An arginine projects from a loop of the target, a CS domain-containing protein from Clupeocephala, and meets glutamates on the second helix of a 77-residue minibinder. Around it lie aromatic residues, methionines and a long acidic stretch. All structures and outcomes here come from computational predictions of the interface, not from measurement.

Target sequence: MNKPKIVRPEESQPARAVWFDRKKYVTINFMVQRPKNVQVDIQPDKMILCCRNDTDDIFYNEFNFFDKVEINDSRERVYDRTINILLRKLKPDVAWPYLQKDSAKPNWIAVDFDNWRDWANEENDGKEEFDRYMDMMQEMSSSNKGEAPDMGDLSDSD

Starting binder: SLKARIASLRSQIMYYMMRLNALRAELAANPGDEEIEDAIIEVEYILTMLIEELYFAYQKYRKLKRQLKKSGLSLNQ

Structure prediction before any mutation:
């Protein structure tokens, strides 16, 4: 069964969004107080949000992503003060310089600087150990002893 | 402190890895259960974020140690 198509309301405003890019995921938080009637449609190349807040203001956001996402591993969650969007990147080693495909940034998009990391330009030293954590997460089974990979001695005797 | 943050991140990763293992066992016993599948997606995301944060915390720790060594070497040279 196809999901109902989200129709742009006659009167609406865009919700403010903060976002950050990581290796596997892009995270977006739409700043909406006590969201109601939330409709989210995540497609490989775009998303649509339509909702109301606790004072019945109508929000509508529609934009094309910088790059494609895996819809089956992407999702929304509704919280008291935000709508959290998780986008699984189709190309996890490609940094998104912008959230939207058009480099002209809409006025409702801002970077979440508290969570922003320059992951693409950091040193590659030790990256193999972190990739092993990711592999353990995918391959973990009942026979796994649950030991964390060795990441070097943090209690350095300097 | 950065050492305390690294220890906390390692502890949280271990917790969520055990949680993920339990969820995968539950899914195997209940194939196609959408609630379990959704929980697995969320735990995998949390783990990915924690592992990335551990990576960045460790890189900051290494950079700080490097800076402290350079300051001492500069005073001695």
């Amino acid at each position: 069964m196809n999901k109902p198509k989200i129709v742009r309301p006659e009167e609406s405003q865009p919700a403010r969004a903060v976002w950050f890019d990581r290796k596997k995921y892009v995270t977006i938080n739409f700043m909406v107080q006590r969201p109601k009637n939330v409709q989210v449609d995540i497609q490989p190349d775009k998303m649509i949000l339509c909702c109301r807040n606790d004072t019945d203001d109508i929000f509508y956001n529609e934009f094309n992503f910088f790059d494609k996402v895996e819809i089956n591993d992407s999702r929304e969650r509704v919280y008291d003060r935000t709508i959290n969007i998780l986008l699984r990147k189709l190309k996890p080693d490609v940094a998104w310089p912008y959230l939207q495909k058009d480099s002209a940034k809409p006025n409702w998009i801002a970077v979440d600087f508290d969570n922003w990391r320059d992951w693409a330009n950091e040193e590659n030293d030790g990256k193999e150990e972190f990739d092993r954590y990711m592999d353990m997460m995918q391959e973990m089974s009942s026979s796994n002893k649950g030991e964390a990979p060795d990441m070097g001695d943090l209690s350095d005797s300097d | 402190s950065l050492k305390a943050r690294i220890a906390s991140l390692r502890s949280q990763i271990m917790y969520y890895m055990m949680r993920l293992n339990a969820l995968r066992a539950e899914l195997a016993a209940n194939p196609g259960d959408e609630e379990i599948e959704d929980a697995i997606i969320e735990v995998e995301y949390i783990l990915t974020m924690l592992i990335e944060e551990l990576y960045f915390a460790y890189q900051k720790y290494r950079k700080l140690k490097r800076q402290l060594k350079k300051s001492g070497l500069s005073l001695n040279q």

Each candidate carries substitutions in the binder and is compared with the reference, the best design so far.

## Candidate 1: E44F and K69R

Binder Glu44 grazes target Tyr25 and Met137, while Lys69, also on helix 2, forms a salt bridge with target Asp158. Is predicted binding worse or better with E44F and K69R?

Prediction: Worse. The candidate cannot be placed reliably on the target, so no contacts explain the drop or single out either substitution. The starting binder remains the reference.

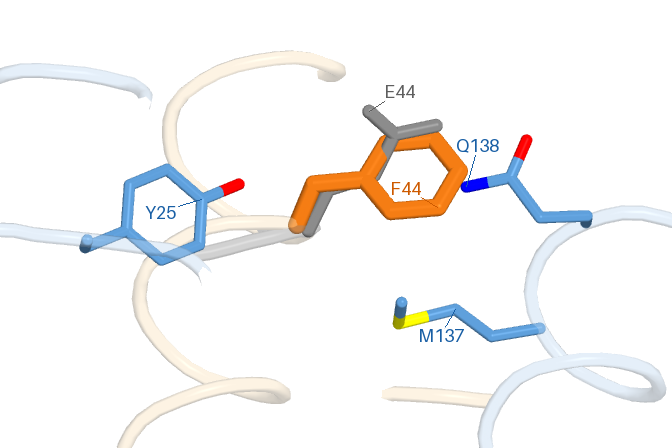
E44F overlaid on the reference pose, with the old side chain gray, the new one orange, and target Tyr25, Met137 and Gln138 blue. Dashes in these pictures mark polar contacts in a single prediction; the text follows the consensus of the predictions, so the two can differ.

## Candidate 2: E53D

On binder helix 2, Glu53 forms salt bridges with target Arg22, the loop arginine, and Arg117. What happens to binding in the E53D candidate?

Prediction: It likely goes down, and the reference stands. No dependable bound structure emerges. Aspartate keeps the charge but is one carbon shorter, which may matter in this particular background.

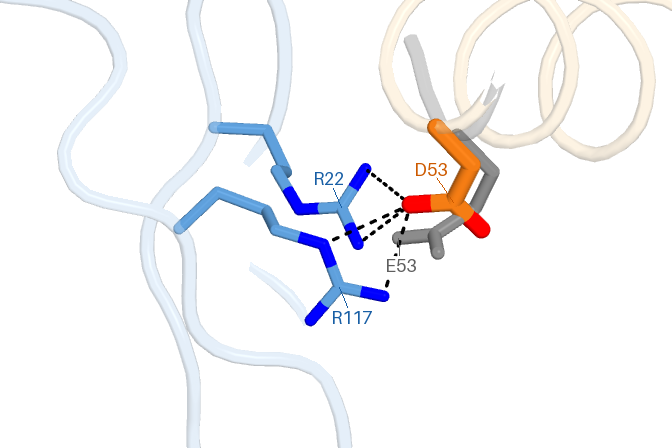
E53D beside target Arg22 and Arg117.

## Candidate 3: L9Y and Y58W

Binder Leu9, on helix 1, has no lasting target contact. Tyr58, on helix 2, hydrogen-bonds to the backbone of target Met151 and rests against Leu154. Is the candidate with L9Y and Y58W expected to bind worse?

Prediction: No, better, and both substitutions carry forward. Tyr9 still finds no steady partner, while Trp58 trades the hydrogen bond for packing against target Gly126 and Phe130, keeping Leu154. The larger ring plausibly covers this nonpolar patch better, though neither substitution is tested alone.

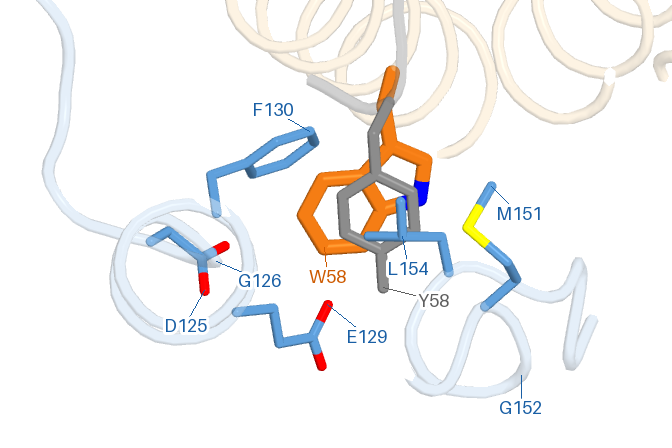
Y58W among target Gly126, Phe130, Met151 and Leu154.

## Candidate 4: R10K

Arg10, on binder helix 1, lies against target Met151 and Leu154 and hydrogen-bonds to the latter's backbone. True or false: R10K would boost predicted affinity.

Prediction: True, affinity goes up, and this becomes the reference. Lys10 keeps the hydrogen bond and the Met151 contact but no longer packs against Leu154, and binder Trp58 loses target Phe130. The contacts do not explain the gain.

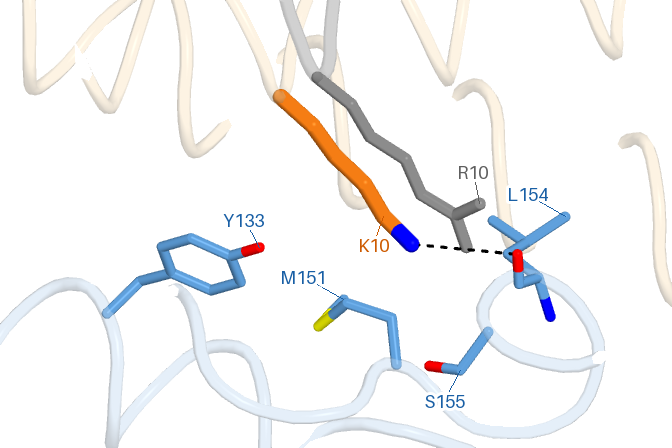
R10K near target Tyr133, Met151 and Leu154.

## Candidate 5: I6V

Ile6, early in binder helix 1, only brushes target Leu154. Is modelled binding worse or better with I6V?

Prediction: Neither; it is about unchanged, and the reference keeps Ile6. The shorter valine makes no consistent contact, suggesting that the original touch contributes little.

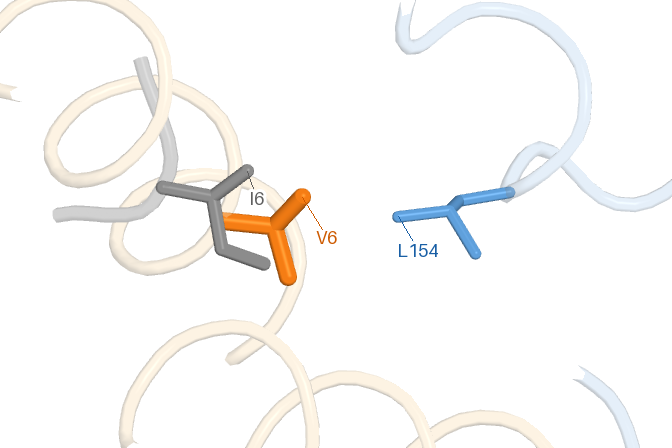
I6V beside target Leu154.

## Candidate 6: I41V and E53D

On binder helix 2, Ile41 skims target Asn72, Asp73, Arg75 and Leu86, and Glu53 pairs with target Arg22 and Arg117. What happens to binding with I41V and E53D?

Prediction: It likely goes down, so neither is kept. Val41 loses steady contact, while Asp53 retains both salt bridges. Lost charge pairing therefore seems not to be the cause, and either shortening could contribute.

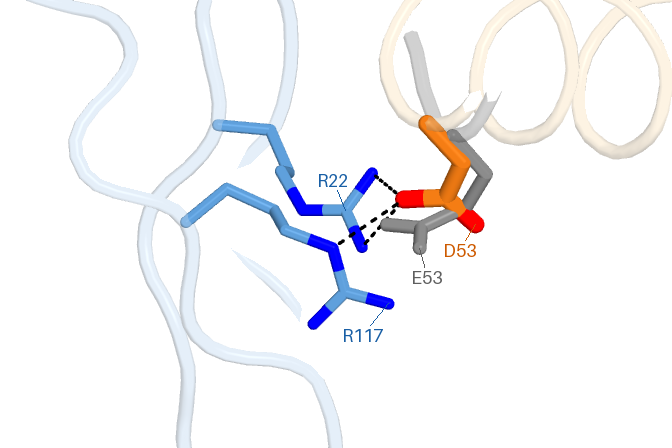
E53D with target Arg22 and Arg117.

## Candidate 7: L20W and E52W

Binder Leu20, on helix 1, sits against target Met140. Glu52, on helix 2, packs against target Arg22 and Phe130 and forms a salt bridge with that arginine. Is the candidate with L20W and E52W predicted to bind worse?

Prediction: Yes, far worse, and the reference holds. No reliable binding arrangement is found. Removing the charge opposite Arg22 is a plausible cause, but either bulky tryptophan might also crowd the interface.

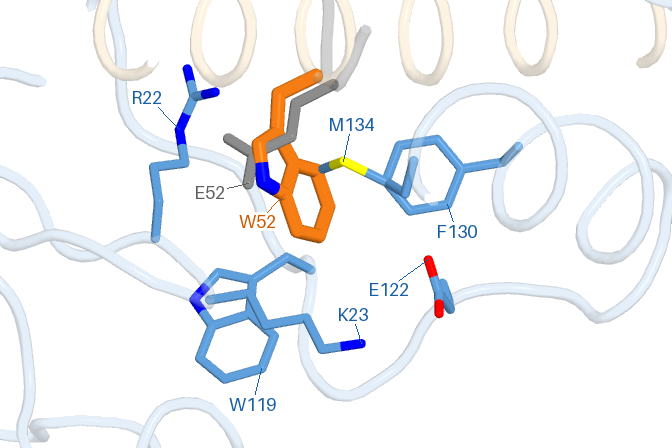
E52W overlaid on the reference pose, near target Arg22, Trp119 and Phe130.

## Candidate 8: M14Y

Met14, on binder helix 1, leans on Ala148 in a target loop. True or false: M14Y would raise computed affinity.

Prediction: False; affinity stays about level, and Met14 remains. Tyr14 makes only glancing contact with target Gly146. The loop may accommodate the ring without offering it a pocket.

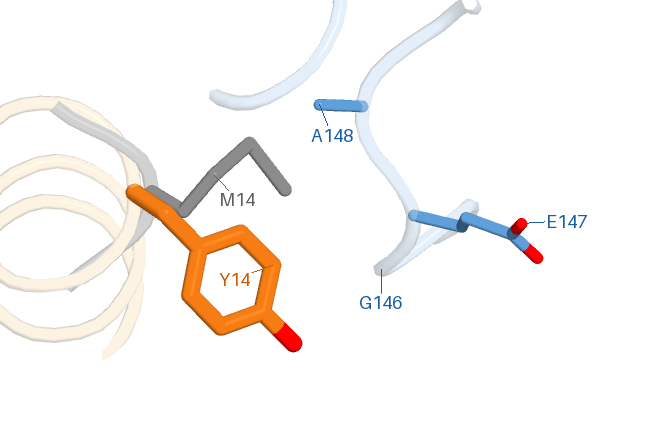
M14Y beside target Gly146, Glu147 and Ala148.

## Candidate 9: R66K

Arg66, late in binder helix 2, forms salt bridges with target Glu123 and Asp125. Is predicted binding worse or better with R66K?

Prediction: Neither; it is roughly the same, and Arg66 stays. Lys66 just reaches Asp125. These bridges may add little, or a positive charge near the acidic loop may be enough.

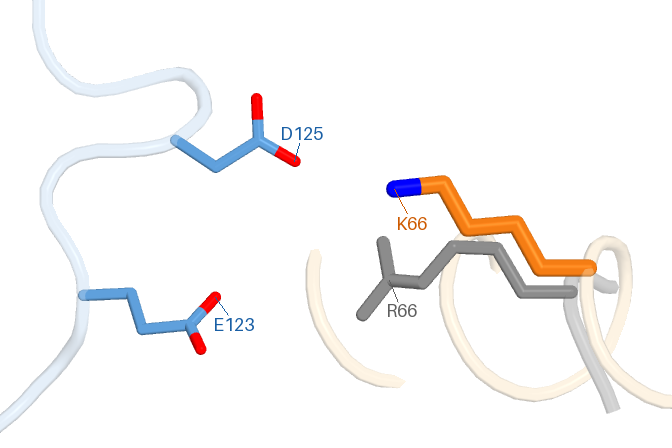
R66K with target Glu123 and Asp125.

## Candidate 10: I6L and E52H

Binder Ile6 lightly touches target Leu154, while binder Glu52 pairs with target Arg22 and lies against Phe130. What happens to binding with I6L and E52H?

Prediction: It likely falls sharply, and neither is kept. The model gives no trustworthy placement. Histidine cannot replace glutamate's negative charge, and position 6 tolerates valine, so E52H is the likelier cause, though it is not isolated.

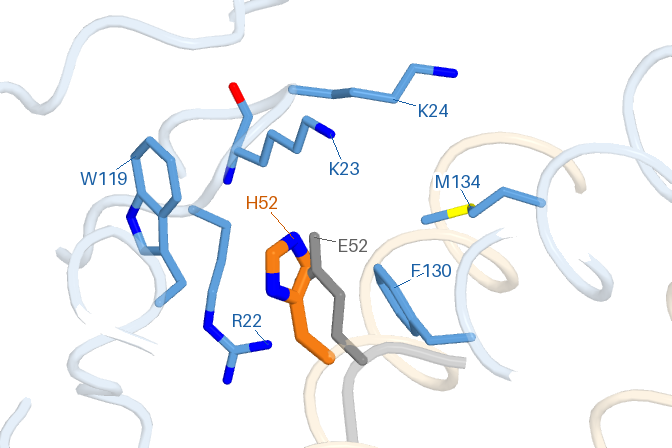
E52H overlaid on the reference pose, near target Arg22, Lys23 and Phe130.

## Candidate 11: E42G

Glu42, on binder helix 2, forms salt bridges with Arg75 and Arg77 on a target strand and packs against the latter. Is the E42G candidate expected to bind worse?

Prediction: No, far better, and it becomes the reference. Gly42 scarcely meets Arg75, but on helix 1, binder Lys10 gains target Tyr133, and binder Met14 gains target Met137 and Ser141. Removing the side chain may let the binder settle into packing worth more than the lost bridges.

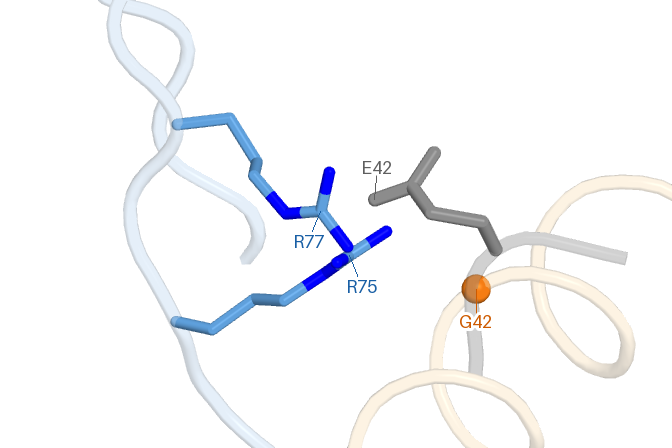
E42G opposite target Arg75 and Arg77.

## Candidate 12: E52R

Binder Glu52 lies along target Arg22 and forms a salt bridge with it. True or false: E52R would boost modelled affinity.

Prediction: False; affinity drops steeply, and Glu52 stays. No convincing complex forms, probably because the substitution sets one positive charge against another. This isolated change supports the lost acid as a reason why the tryptophan and histidine candidates also fare badly.

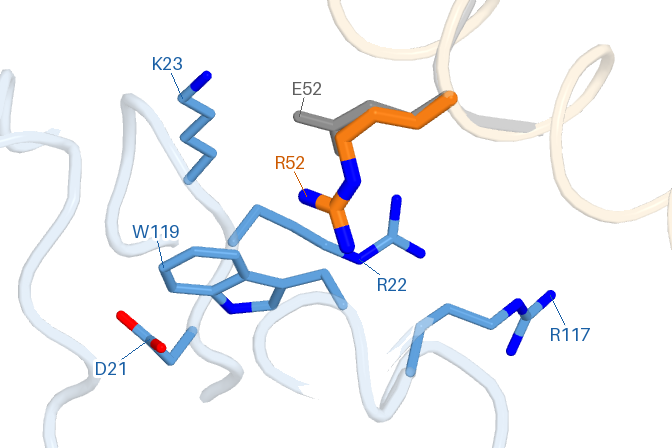
E52R overlaid on the reference pose, near target Arg22, Lys23 and Arg117.

## Candidate 13: K10Y and W58D

Binder Lys10 contacts target Tyr133, Ala148 and Met151, while binder Trp58 covers target Gly126, Phe130, Met151 and Leu154. Is computed binding worse or better with K10Y and W58D?

Prediction: Far worse, so the reference stands. The bound arrangement is uncertain. A small acid probably suits a nonpolar patch in acidic surroundings poorly, but Tyr10 may share responsibility.

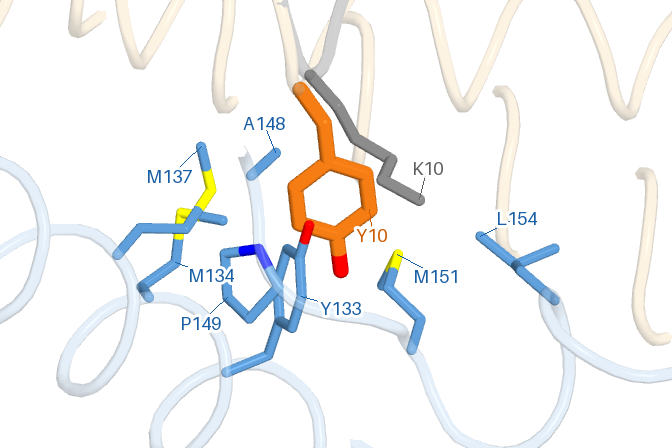
K10Y overlaid on the reference pose, among target Tyr133, Ala148 and Met151.

## Candidate 14: M17A and D38L

Binder Met17, on helix 1, nestles against target Met137, Gln138 and Ser141. Asp38, on helix 2, forms salt bridges with target Arg75 and Arg77. What happens to binding with M17A and D38L?

Prediction: It likely goes down a long way, and neither carries forward. Ala17 only grazes Ser141, and Leu38 brushes the arginines without pairing with their charges. Lost packing, lost bridges or both could explain the drop.

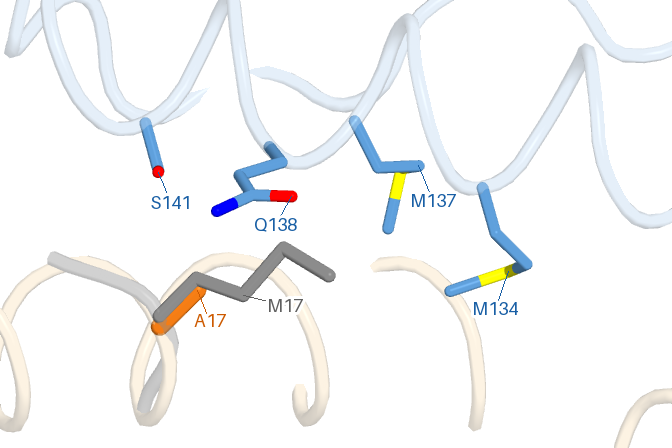
M17A beside target Met137, Gln138 and Ser141.

## Candidate 15: T48S and E53D

On binder helix 2, Thr48 rests against target Lys24 and Tyr25, and Glu53 bridges target Arg22 and Arg117. Is the candidate with T48S and E53D predicted to bind worse?

Prediction: No, better, and both enter the reference. Ser48 keeps Tyr25, and Asp53 keeps both bridges. Binder Met49 gains contact with target Tyr25 and hydrogen-bonds through its backbone to Arg22, while binder Tyr45 adds packing against target Thr27. The smaller side chains may let the helix sit closer. Since both earlier E53D candidates rank worse, its effect may depend on context, such as Ser48 or Gly42.

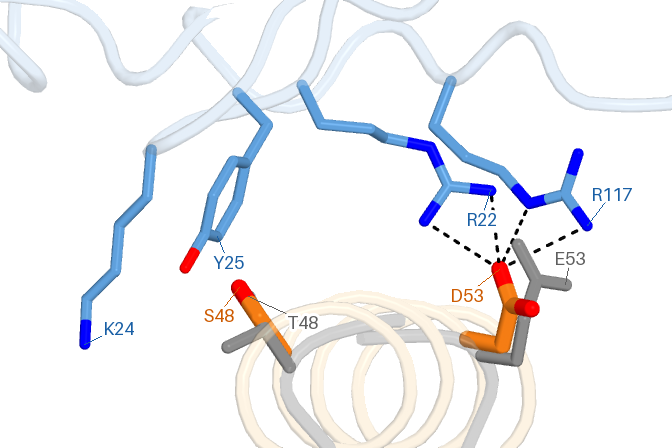
E53D and T48S with target Arg22, Lys24, Tyr25 and Arg117.

## Candidate 16: S48L and K65H

Binder Ser48 contacts target Tyr25, and Lys65, farther along helix 2, skims target Asp153 and Ser157. True or false: S48L with K65H would boost predicted affinity.

Prediction: False; affinity falls greatly, and neither is kept. Leu48 still meets Tyr25, and His65 packs against Ser157. However, the binder loses its Asp38 bridge to target Arg75, its Tyr45 packing against target Tyr25 and its Met49 hydrogen bond to target Arg22. Leucine may wedge the helix away, although His65 could also contribute.

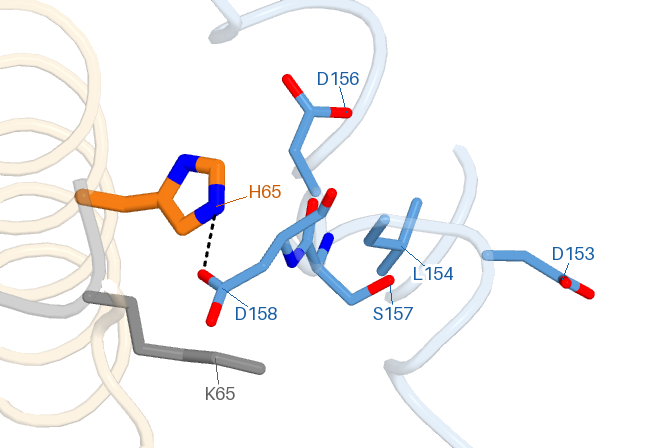
K65H near target Asp153, Ser157 and Asp158.

## What the target wants

The best design overall is candidate 15, which carries L9Y, R10K, E42G, T48S, E53D and Y58W. It is predicted to bind far better than the start, with a confidently modelled interface.

Final binder: SLKARIASYKSQIMYYMMRLNALRAELAANPGDEEIEDAIIGVEYILSMLIEDLYFAWQKYRKLKRQLKKSGLSLNQ

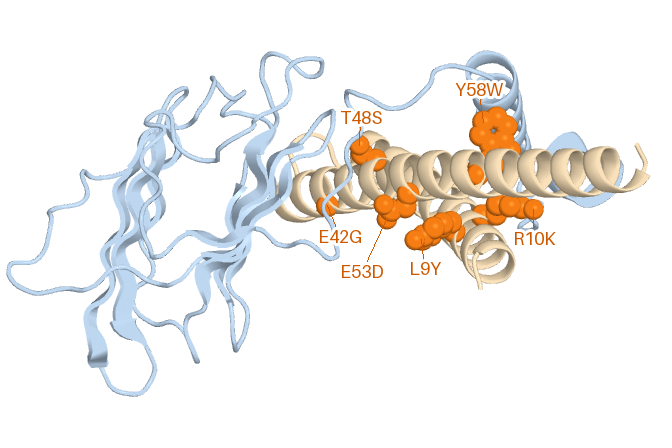
The final complex, with the target pale blue, the binder pale orange and side chains that differ from the start as orange spheres.

The predictions favor acids at binder positions 52 and 53, facing target Arg22 and Arg117, with the clearest evidence for Glu52. Aspartate at 53 appears in an improved candidate only alongside Ser48 and Gly42. Opposite target Arg75 and Arg77, the favored binder has an acid at 38 and glycine at 42. Near target Tyr25, it has tyrosine at 45 and a small side chain at 48.

The favored packing sets binder Trp58 against target Phe130, Met151 and Leu154, binder Lys10 against target Tyr133, and binder Met14 and Met17 along the target helix bearing Met137. Modest changes at binder positions 6 and 66 make little predicted difference, as does tyrosine at 14 in the Glu42 background.

Above all, the predictions argue against reversing the charge at 52. Less certainly, because those substitutions come in pairs, they disfavor neutral rings at 52, bulk at 48, an acid at 58, and stripping away the packing at 17 or the charge at 38.